User: The target is a HAD superfamily hydrolase (TIGR01509 family) from Pseudomonadota.

Target sequence: MPPELIIFDCDGVLIDSEGVASLVISRELTGMGWPMDADEAMHTFIGMSIADMVPMIEARLNRKLHDTWRPELAEKLVVALGEDSKLIPGADTLLTRVNELGIDWRVASNSSDEEMAVKFARTGLLPLTKGRTHSASSVIARGGRPKPAPDVFLAAAASAKVEPARCIVLEDSRLGVTGAVAAGMTCYGFAPHGGGEMLLDAGAKAVFSDLHEIFGVLA

Starting nanobody, numbered sequentially: QVQLQESGGGLVQPGGSLRLSCAASGFISRFGRMSWVRQAPGEGREWVSGIELFTGDTDYADSVKGRFTIARDNVKNTLYLLMDSLKSDDTAVYYCAKVHYVSRFGYDEDLISWGQGTQVTVSS

The two are predicted to dock like this:
């Protein structure tokens, strides 16, 4: 049976933006007296929330951060994502073709509403994604949790009035695959540059190297 | 640090209307999400409505859709909930909440600011 709903991850599936955030963080900390480049920032803070970063930064710099530091960093991130985000190759034609086939779809992301809006505006996807996005911030507001919890996927399915068993998910991350499986959904991995075994280990049914391979599983 | 203060609650008959206000003070980022959340006695908190500060997009719980309207005055930094066709089920303490910016880097409880609440009682 074909799926009634496709749920796409944002970062790493539709939008290529991973380096932008690391660069913003590295520039911020370098300007504060902790020199680092984007790769160092990514490795130093991998898996950490902004709240988790604060005590590490305070210890390293031996000073307390002002309570506006977190929201000011957030503004810098949103600006940079709006300036520098790129499409994953084929993301726009993927979504157009899904619409042409009459299959409903949503976006489910650990990104904020603001990050998704500026990424989609920058890359030209906003007309397609409007009304179809589900963010970590909206899920948290409703009492849920971000990936690897299933909540953002369940919110996407509920918005379309589709049962989880009738949904498929396309994800590029272990956290996202874990969340989709926890939601009771079939998940496919996307790993265009290798590394798909960890997605299979997390429960992906198969891994694609090209976004359009998803059409092979829709029949 | 944002501070939230609700007002406008009260006693109203079924079918009546109220307008709740939430005055926000302190540092007010133009990012994040503001919501109304309610709690009836002995119950957990129930999300009612939200607005995305950057996009202006609004959403509502099914139980209030078509009866309640969320609105914001950016000049006064005030969030409103216009409640029409009130029912006894709407009796609760109504809280204003702000979910601050949440990155794909994660989430924690420091990312939500809560007001103190205002009582709405719908009674015949």
């Amino acid at each position: 049976m074909p799926p009634e709903l496709i749920i796409f991850d944002c970062d790493g599936v539709l939008i290529d933006s991973e380096g932008v955030a690391s660069l913003v963080i590295s520039r911020e900390l370098t300007g504060m007296g902790w020199p680092m480049d984007a790769d160092e920032a990514m490795h130093t803070f991998i898996g950490m929330s902004i709240a988790d970063m604060v005590p590490m930064i305070e210890a390293r710099l031996n000073r307390k951060l002002h309570d506006t530091w977190r929201p000011e960093l957030a503004e810098k991130l949103v600006v940079a994502l709006g300036e520098d985000s790129k499409l994953i190759p084929g993301a726009d034609t993927l979504l157009t073709r899904v619409n042409e086939l009459g299959i409903d779809w949503r976006v489910a992301s650990n990104s904020s509403d603001e990050e998704m809006a500026v990424k989609f505006a920058r890359t030209g996807l906003l007309p397609l994604t409007k009304g179809r996005t589900h963010s970590a911030s909206s899920v948290i507001a409703r009492g849920g949790r971000p990936k690897p919890a299933p909540d953002v996927f369940l919110a996407a399915a509920a918005s379309a009035k589709v049962e989880p068993a009738r949904c498929i998910v396309l994800e590029d991350s272990r956290l996202g695959v874990t969340g989709a499986v926890a939601a009771g959904m079939t998940c496919y991995g996307f790993a265009p540059h290798g590394g798909g075994e960890m997605l299979l280990d997390a429960g992906a049914k198969a891994v694609f190297s090209d976004l359009h391979e998803i059409f092979g599983v829709l029949a | 640090q944002v501070q939230l203060q609700e007002s406008g609650g009260g006693l109203v008959q079924p079918g009546g209307s109220l307008r709740l206000s939430c005055a926000a003070s302190g540092f007010i980022s133009r990012f994040g999400r503001m919501s109304w959340v309610r709690q009836a006695p002995g119950e957990g908190r129930e999300w009612v409505s939200g607005i995305e500060l950057f996009t202006g997009d609004t959403d509502y719980a099914d139980s209030v859709k078509g009866r309640f309207t969320i609105a914001r005055d950016n000049v006064k930094n005030t969030l409103y909930l216009l409640m029409d066709s009130l029912k006894s089920d709407d009796t609760a303490v109504y809280y204003c909440a702000k979910v601050h910016y949440v990155s794909r880097f994660g989430y924690d409880e420091d990312l939500i600011s809560w007001g103190q609440g205002t009582q709405v009682t719908v009674s015949s």

Reply: Every structure and binding outcome here is a computational prediction, not a measurement.

User: Could G to H at position 32 and G to K at position 106 give the binder a tighter hold?

Reply: No, the predicted hold is far looser. Binder G32 in CDR1 hydrogen-bonds through its backbone to target E114, while G106 in CDR3 grazes target S49. Larger side chains may not fit, but this design has no reliable pose to check. The starting nanobody remains the working design.

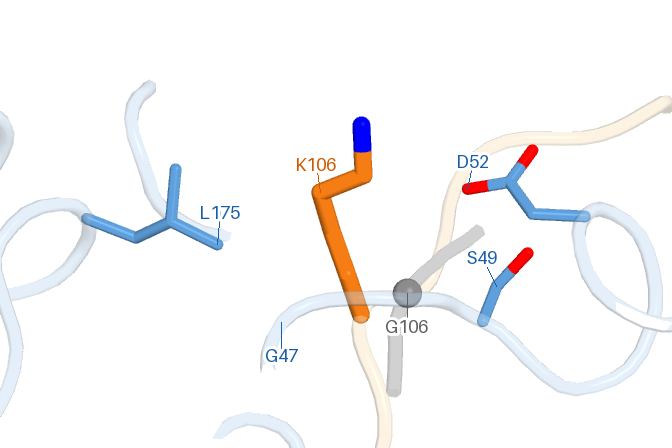
G to K at position 106, with the old residue gray, the new one orange, and target G47, S49, D52 and L175 blue. These views use one predicted model apiece and draw its polar contacts as dashes; the text follows the consensus of the predictions, so the two can differ.

User: What would you anticipate from F to Y at position 27?

Reply: Essentially no change in predicted binding. Either CDR1 ring rests on target P71, and tyrosine also reaches target T68 without apparent benefit. F27 stays.

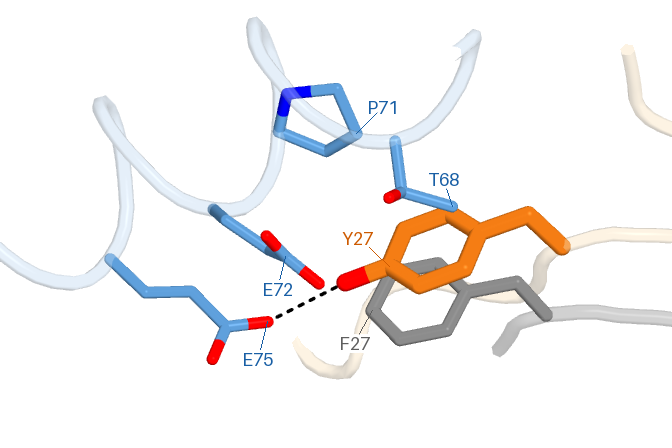
F to Y at position 27, with target T68, P71, E72 and E75.

User: Are G to D at position 32 and F to Y at position 54 bad news for binding?

Reply: Neither good nor bad, as modelled. Binder D32 loses the backbone hydrogen bond to target E114, and Y54 in CDR2 keeps packing against E114 but leaves target V118. New contacts, from binder W47 and V102 to target A141 and A136 respectively, may compensate. Neither substitution is kept.

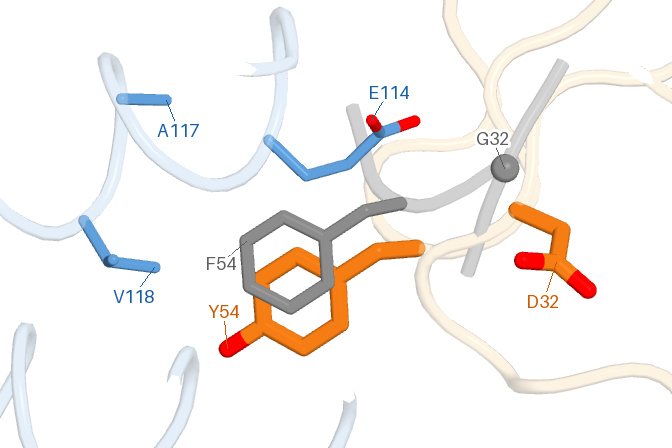
F to Y at position 54 and G to D at position 32, with target E114, A117 and V118.

User: Do F to W at position 27 and G to D at position 32 reduce affinity?

Reply: Yes, predicted affinity decreases. The original residues meet target P71 and E114, but the new pose is too uncertain to show what replaces those contacts or which substitution is responsible. Both are dropped.

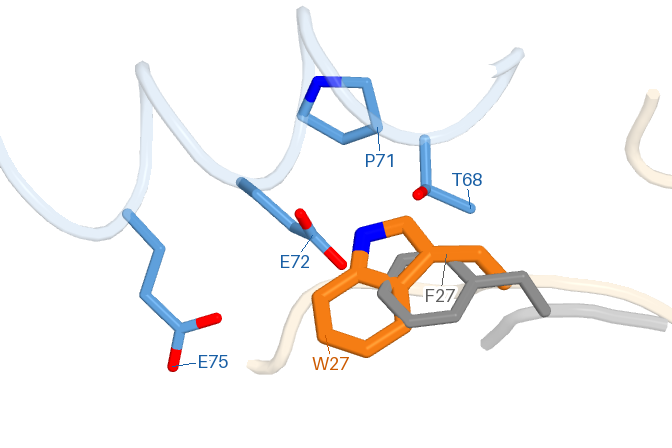
F to W at position 27, with target T68, P71, E72 and E75.

User: What does V to Y at position 102 do to affinity?

Reply: It raises predicted affinity. This CDR3 position retains a backbone hydrogen bond to target S112 and now lies against target P71 and A74, so the ring probably covers surface that valine cannot reach. Binder S29 gains a hydrogen bond to target E75, and binder Y101 switches its hydrogen bond from target E115 to the backbone of N110. Y102 joins the working design.

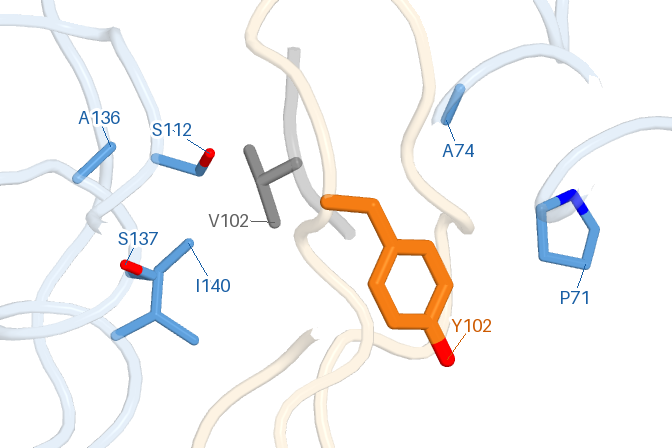
V to Y at position 102, with target residues including P71, A74 and S112.

User: Do R to I at position 33 and G to T at position 106 leave the target bound more firmly?

Reply: Yes, more firmly in the prediction. Binder position 33 gives up a salt bridge to target D113 but adds S137 to its packing against S138 and A141. Binder T106 settles against target I50, which glycine only brushes. Added packing may outweigh the lost charge pair, though neither substitution can be credited alone. Both carry forward.

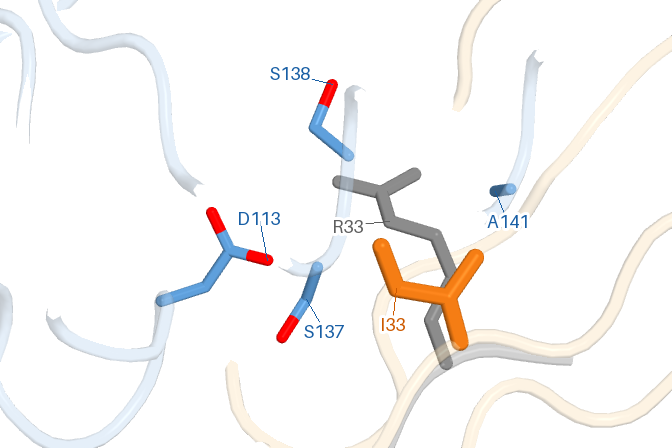
R to I at position 33, with target D113, S137, S138 and A141.

User: Could F to V at position 105 and Y to T at position 107 tighten the hold?

Reply: No, a much looser hold is expected. Binder F105 sits against target A21, I50 and L77, while binder Y107 only skims target S49. Valine may be too small for that nonpolar patch, but no dependable pose emerges. The working design stands.

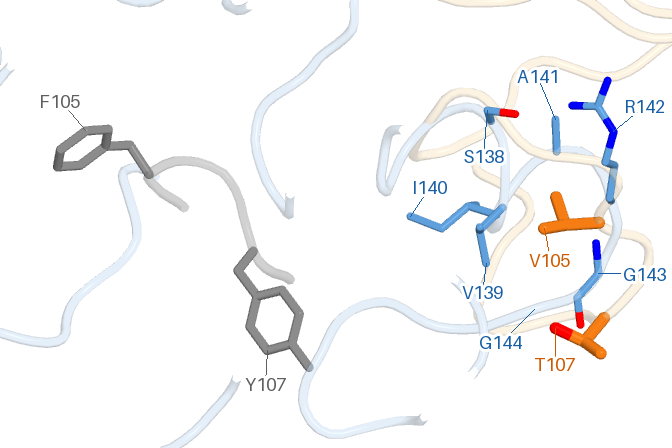
F to V at position 105 and Y to T at position 107, overlaid on the earlier pose, with target S138 through G144.

User: What would you expect from F to R at position 105 and Y to E at position 107?

Reply: A steep decline in predicted binding. A charge plausibly suits F105's nonpolar surroundings poorly, although the new contacts are uncertain and binder E107 could contribute. Neither is adopted.

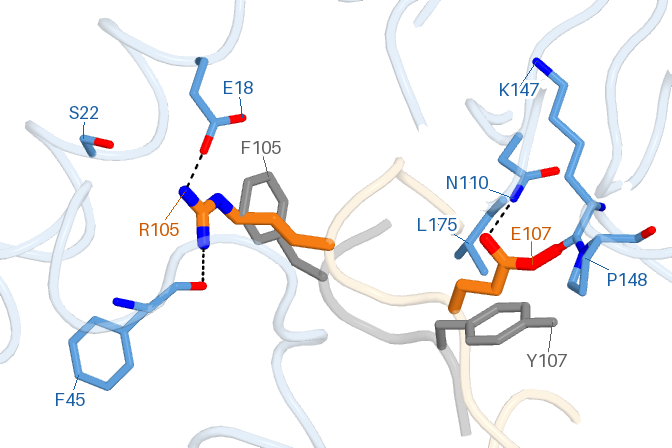
F to R at position 105 and Y to E at position 107, with target residues including E18, F45 and K147.

User: Are R to K at position 30 and F to L at position 105 bad news?

Reply: Yes, modelled binding weakens. Binder K30 loses arginine's salt bridge to target E75. Binder L105 keeps its contact with target A21 and backbone hydrogen bond to I50, but stops packing against I50 and L77. Either loss could matter, and R30 and F105 stay.

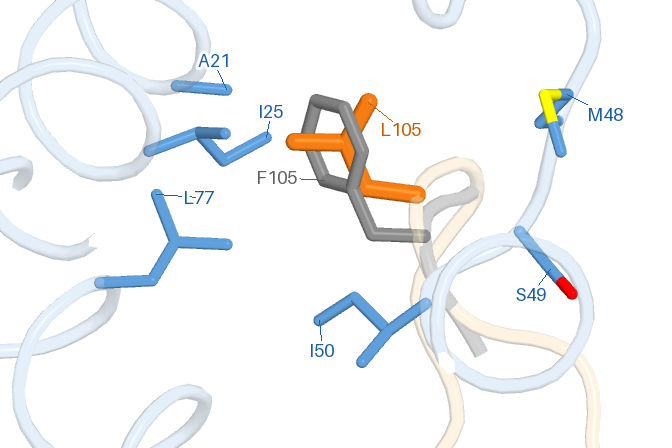
F to L at position 105, with target residues including A21, I50 and L77.

User: Do I to T at position 33 and V to L at position 99 lower affinity?

Reply: Yes, computed affinity falls sharply. Binder I33 in CDR1 and V99 in CDR3 both touch target S137 and A141. Altered polarity and shape may spoil this shared fit, though there is no trustworthy pose to confirm it. Both substitutions are discarded.

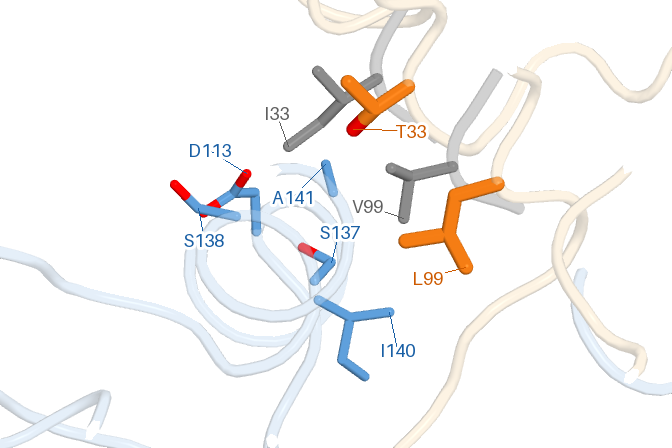
V to L at position 99 and I to T at position 33, with target D113, S137, S138, I140 and A141.

User: What do R to I at position 104 and E to D at position 109 do to affinity?

Reply: They are predicted to raise it. Binder R104 has no stable partner, whereas I104 nestles against target I25, L73 and L77. Binder position 109 makes no lasting contact either way, so the hydrophobic match is the likelier cause, although no design isolates it. Both enter the working design.

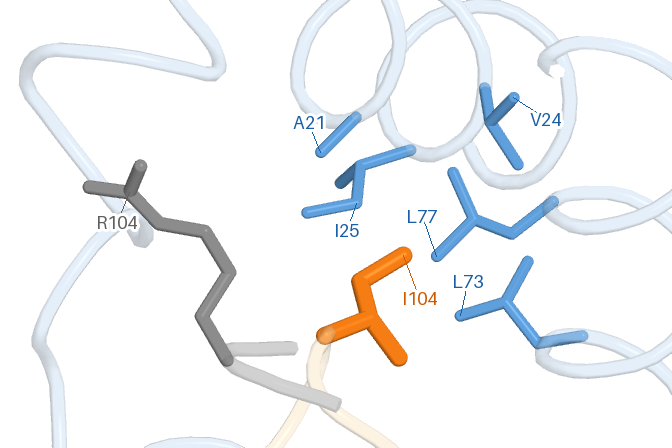
R to I at position 104, with the old binder overlaid on the new pose beside target A21, V24, I25, L73 and L77.

User: Does I to F at position 112 leave the target held more firmly?

Reply: No, less firmly, as modelled. Either CDR3 side chain leans on target I140, so the contacts do not explain the decline. I112 stays.

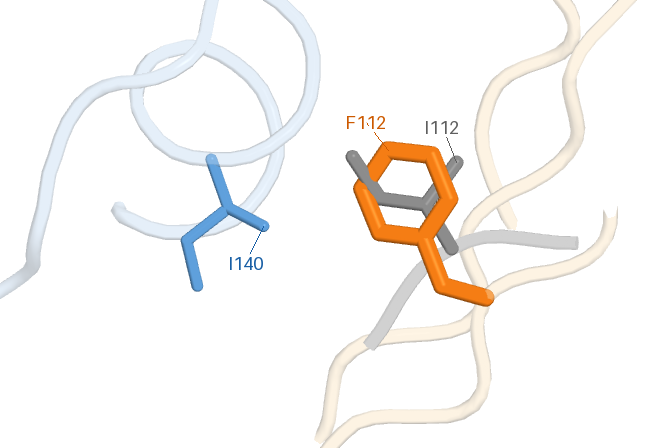
I to F at position 112, with target I140.

User: Could I to M at position 33 and S to F at position 103 give a tighter hold?

Reply: No, the computed hold is far looser. Phenylalanine cannot reproduce binder S103's side-chain hydrogen bond to target E115, and methionine may disturb packing around target S138. The pose is too uncertain to settle the cause. Neither is retained.

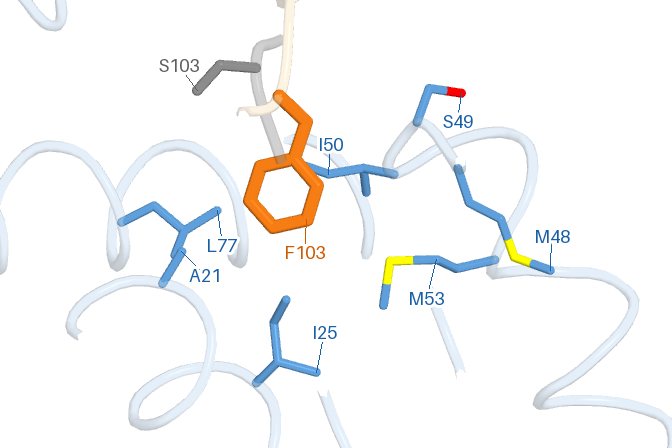
S to F at position 103, with target residues including A21, I25, I50 and L77.

User: What would you anticipate from F to L at position 31 and D to R at position 108?

Reply: A large decline in predicted binding. Binder L31 still meets target E75, V78 and E114 and adds A74, but position 108 loses its salt bridge to target R70, and the pose shifts. Repulsion between the arginines is a plausible cause, though leucine may share responsibility. The working design is unchanged.

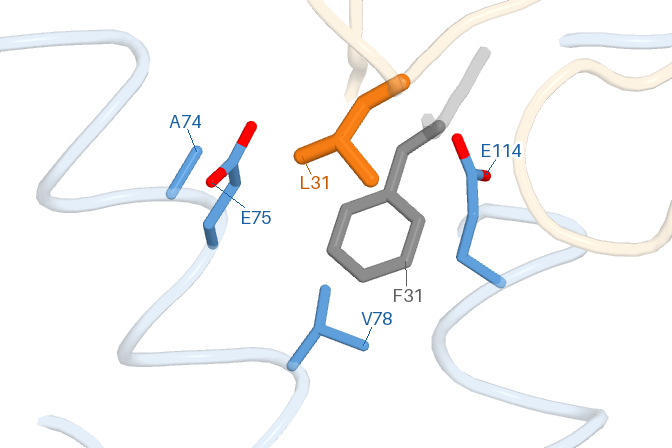
F to L at position 31, with target A74, E75, V78 and E114.

User: Which design is best overall?

Reply: The one carrying I33, Y102, I104, T106 and D109, which has a confidently modelled interface and is predicted to bind far better than the start.

Final sequence: QVQLQESGGGLVQPGGSLRLSCAASGFISRFGIMSWVRQAPGEGREWVSGIELFTGDTDYADSVKGRFTIARDNVKNTLYLLMDSLKSDDTAVYYCAKVHYYSIFTYDDDLISWGQGTQVTVSS

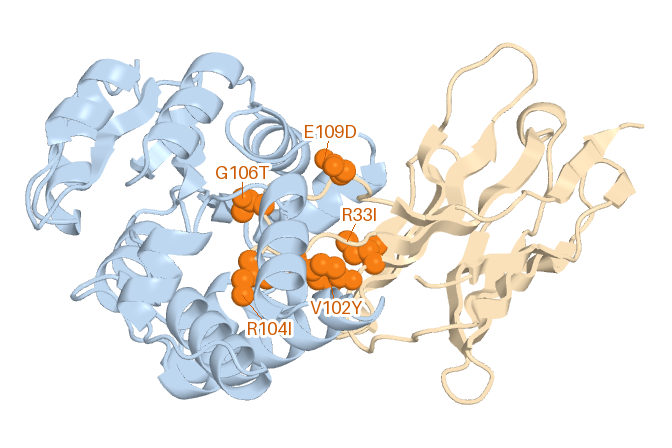
The final complex, with the target pale blue, the binder pale orange, and side chains that differ from the start as orange spheres.

User: What does this target want from a binder?

Reply: The predictions favor hydrophobic and aromatic side chains in CDR3: Y102 on target P71 and A74, I104 on target I25, L73 and L77, and F105, which ends up against target I50, M53, W69, R70 and L73. They also favor branched nonpolar residues at binder positions 33, 99 and 112, joining Y101 along the target helix bearing I140 and A141. Binder rings F31 and F54 pack around target E114.

The favored polar pairs are binder D108 with target R70, D59 with target R142, and S103 with target E115. Avoid phenylalanine at binder position 112. With less certainty, since these substitutions come in pairs, avoid shrinking or charging position 105, reversing the charge at 108, adding bulk at 103, or reshaping 33 and 99 together.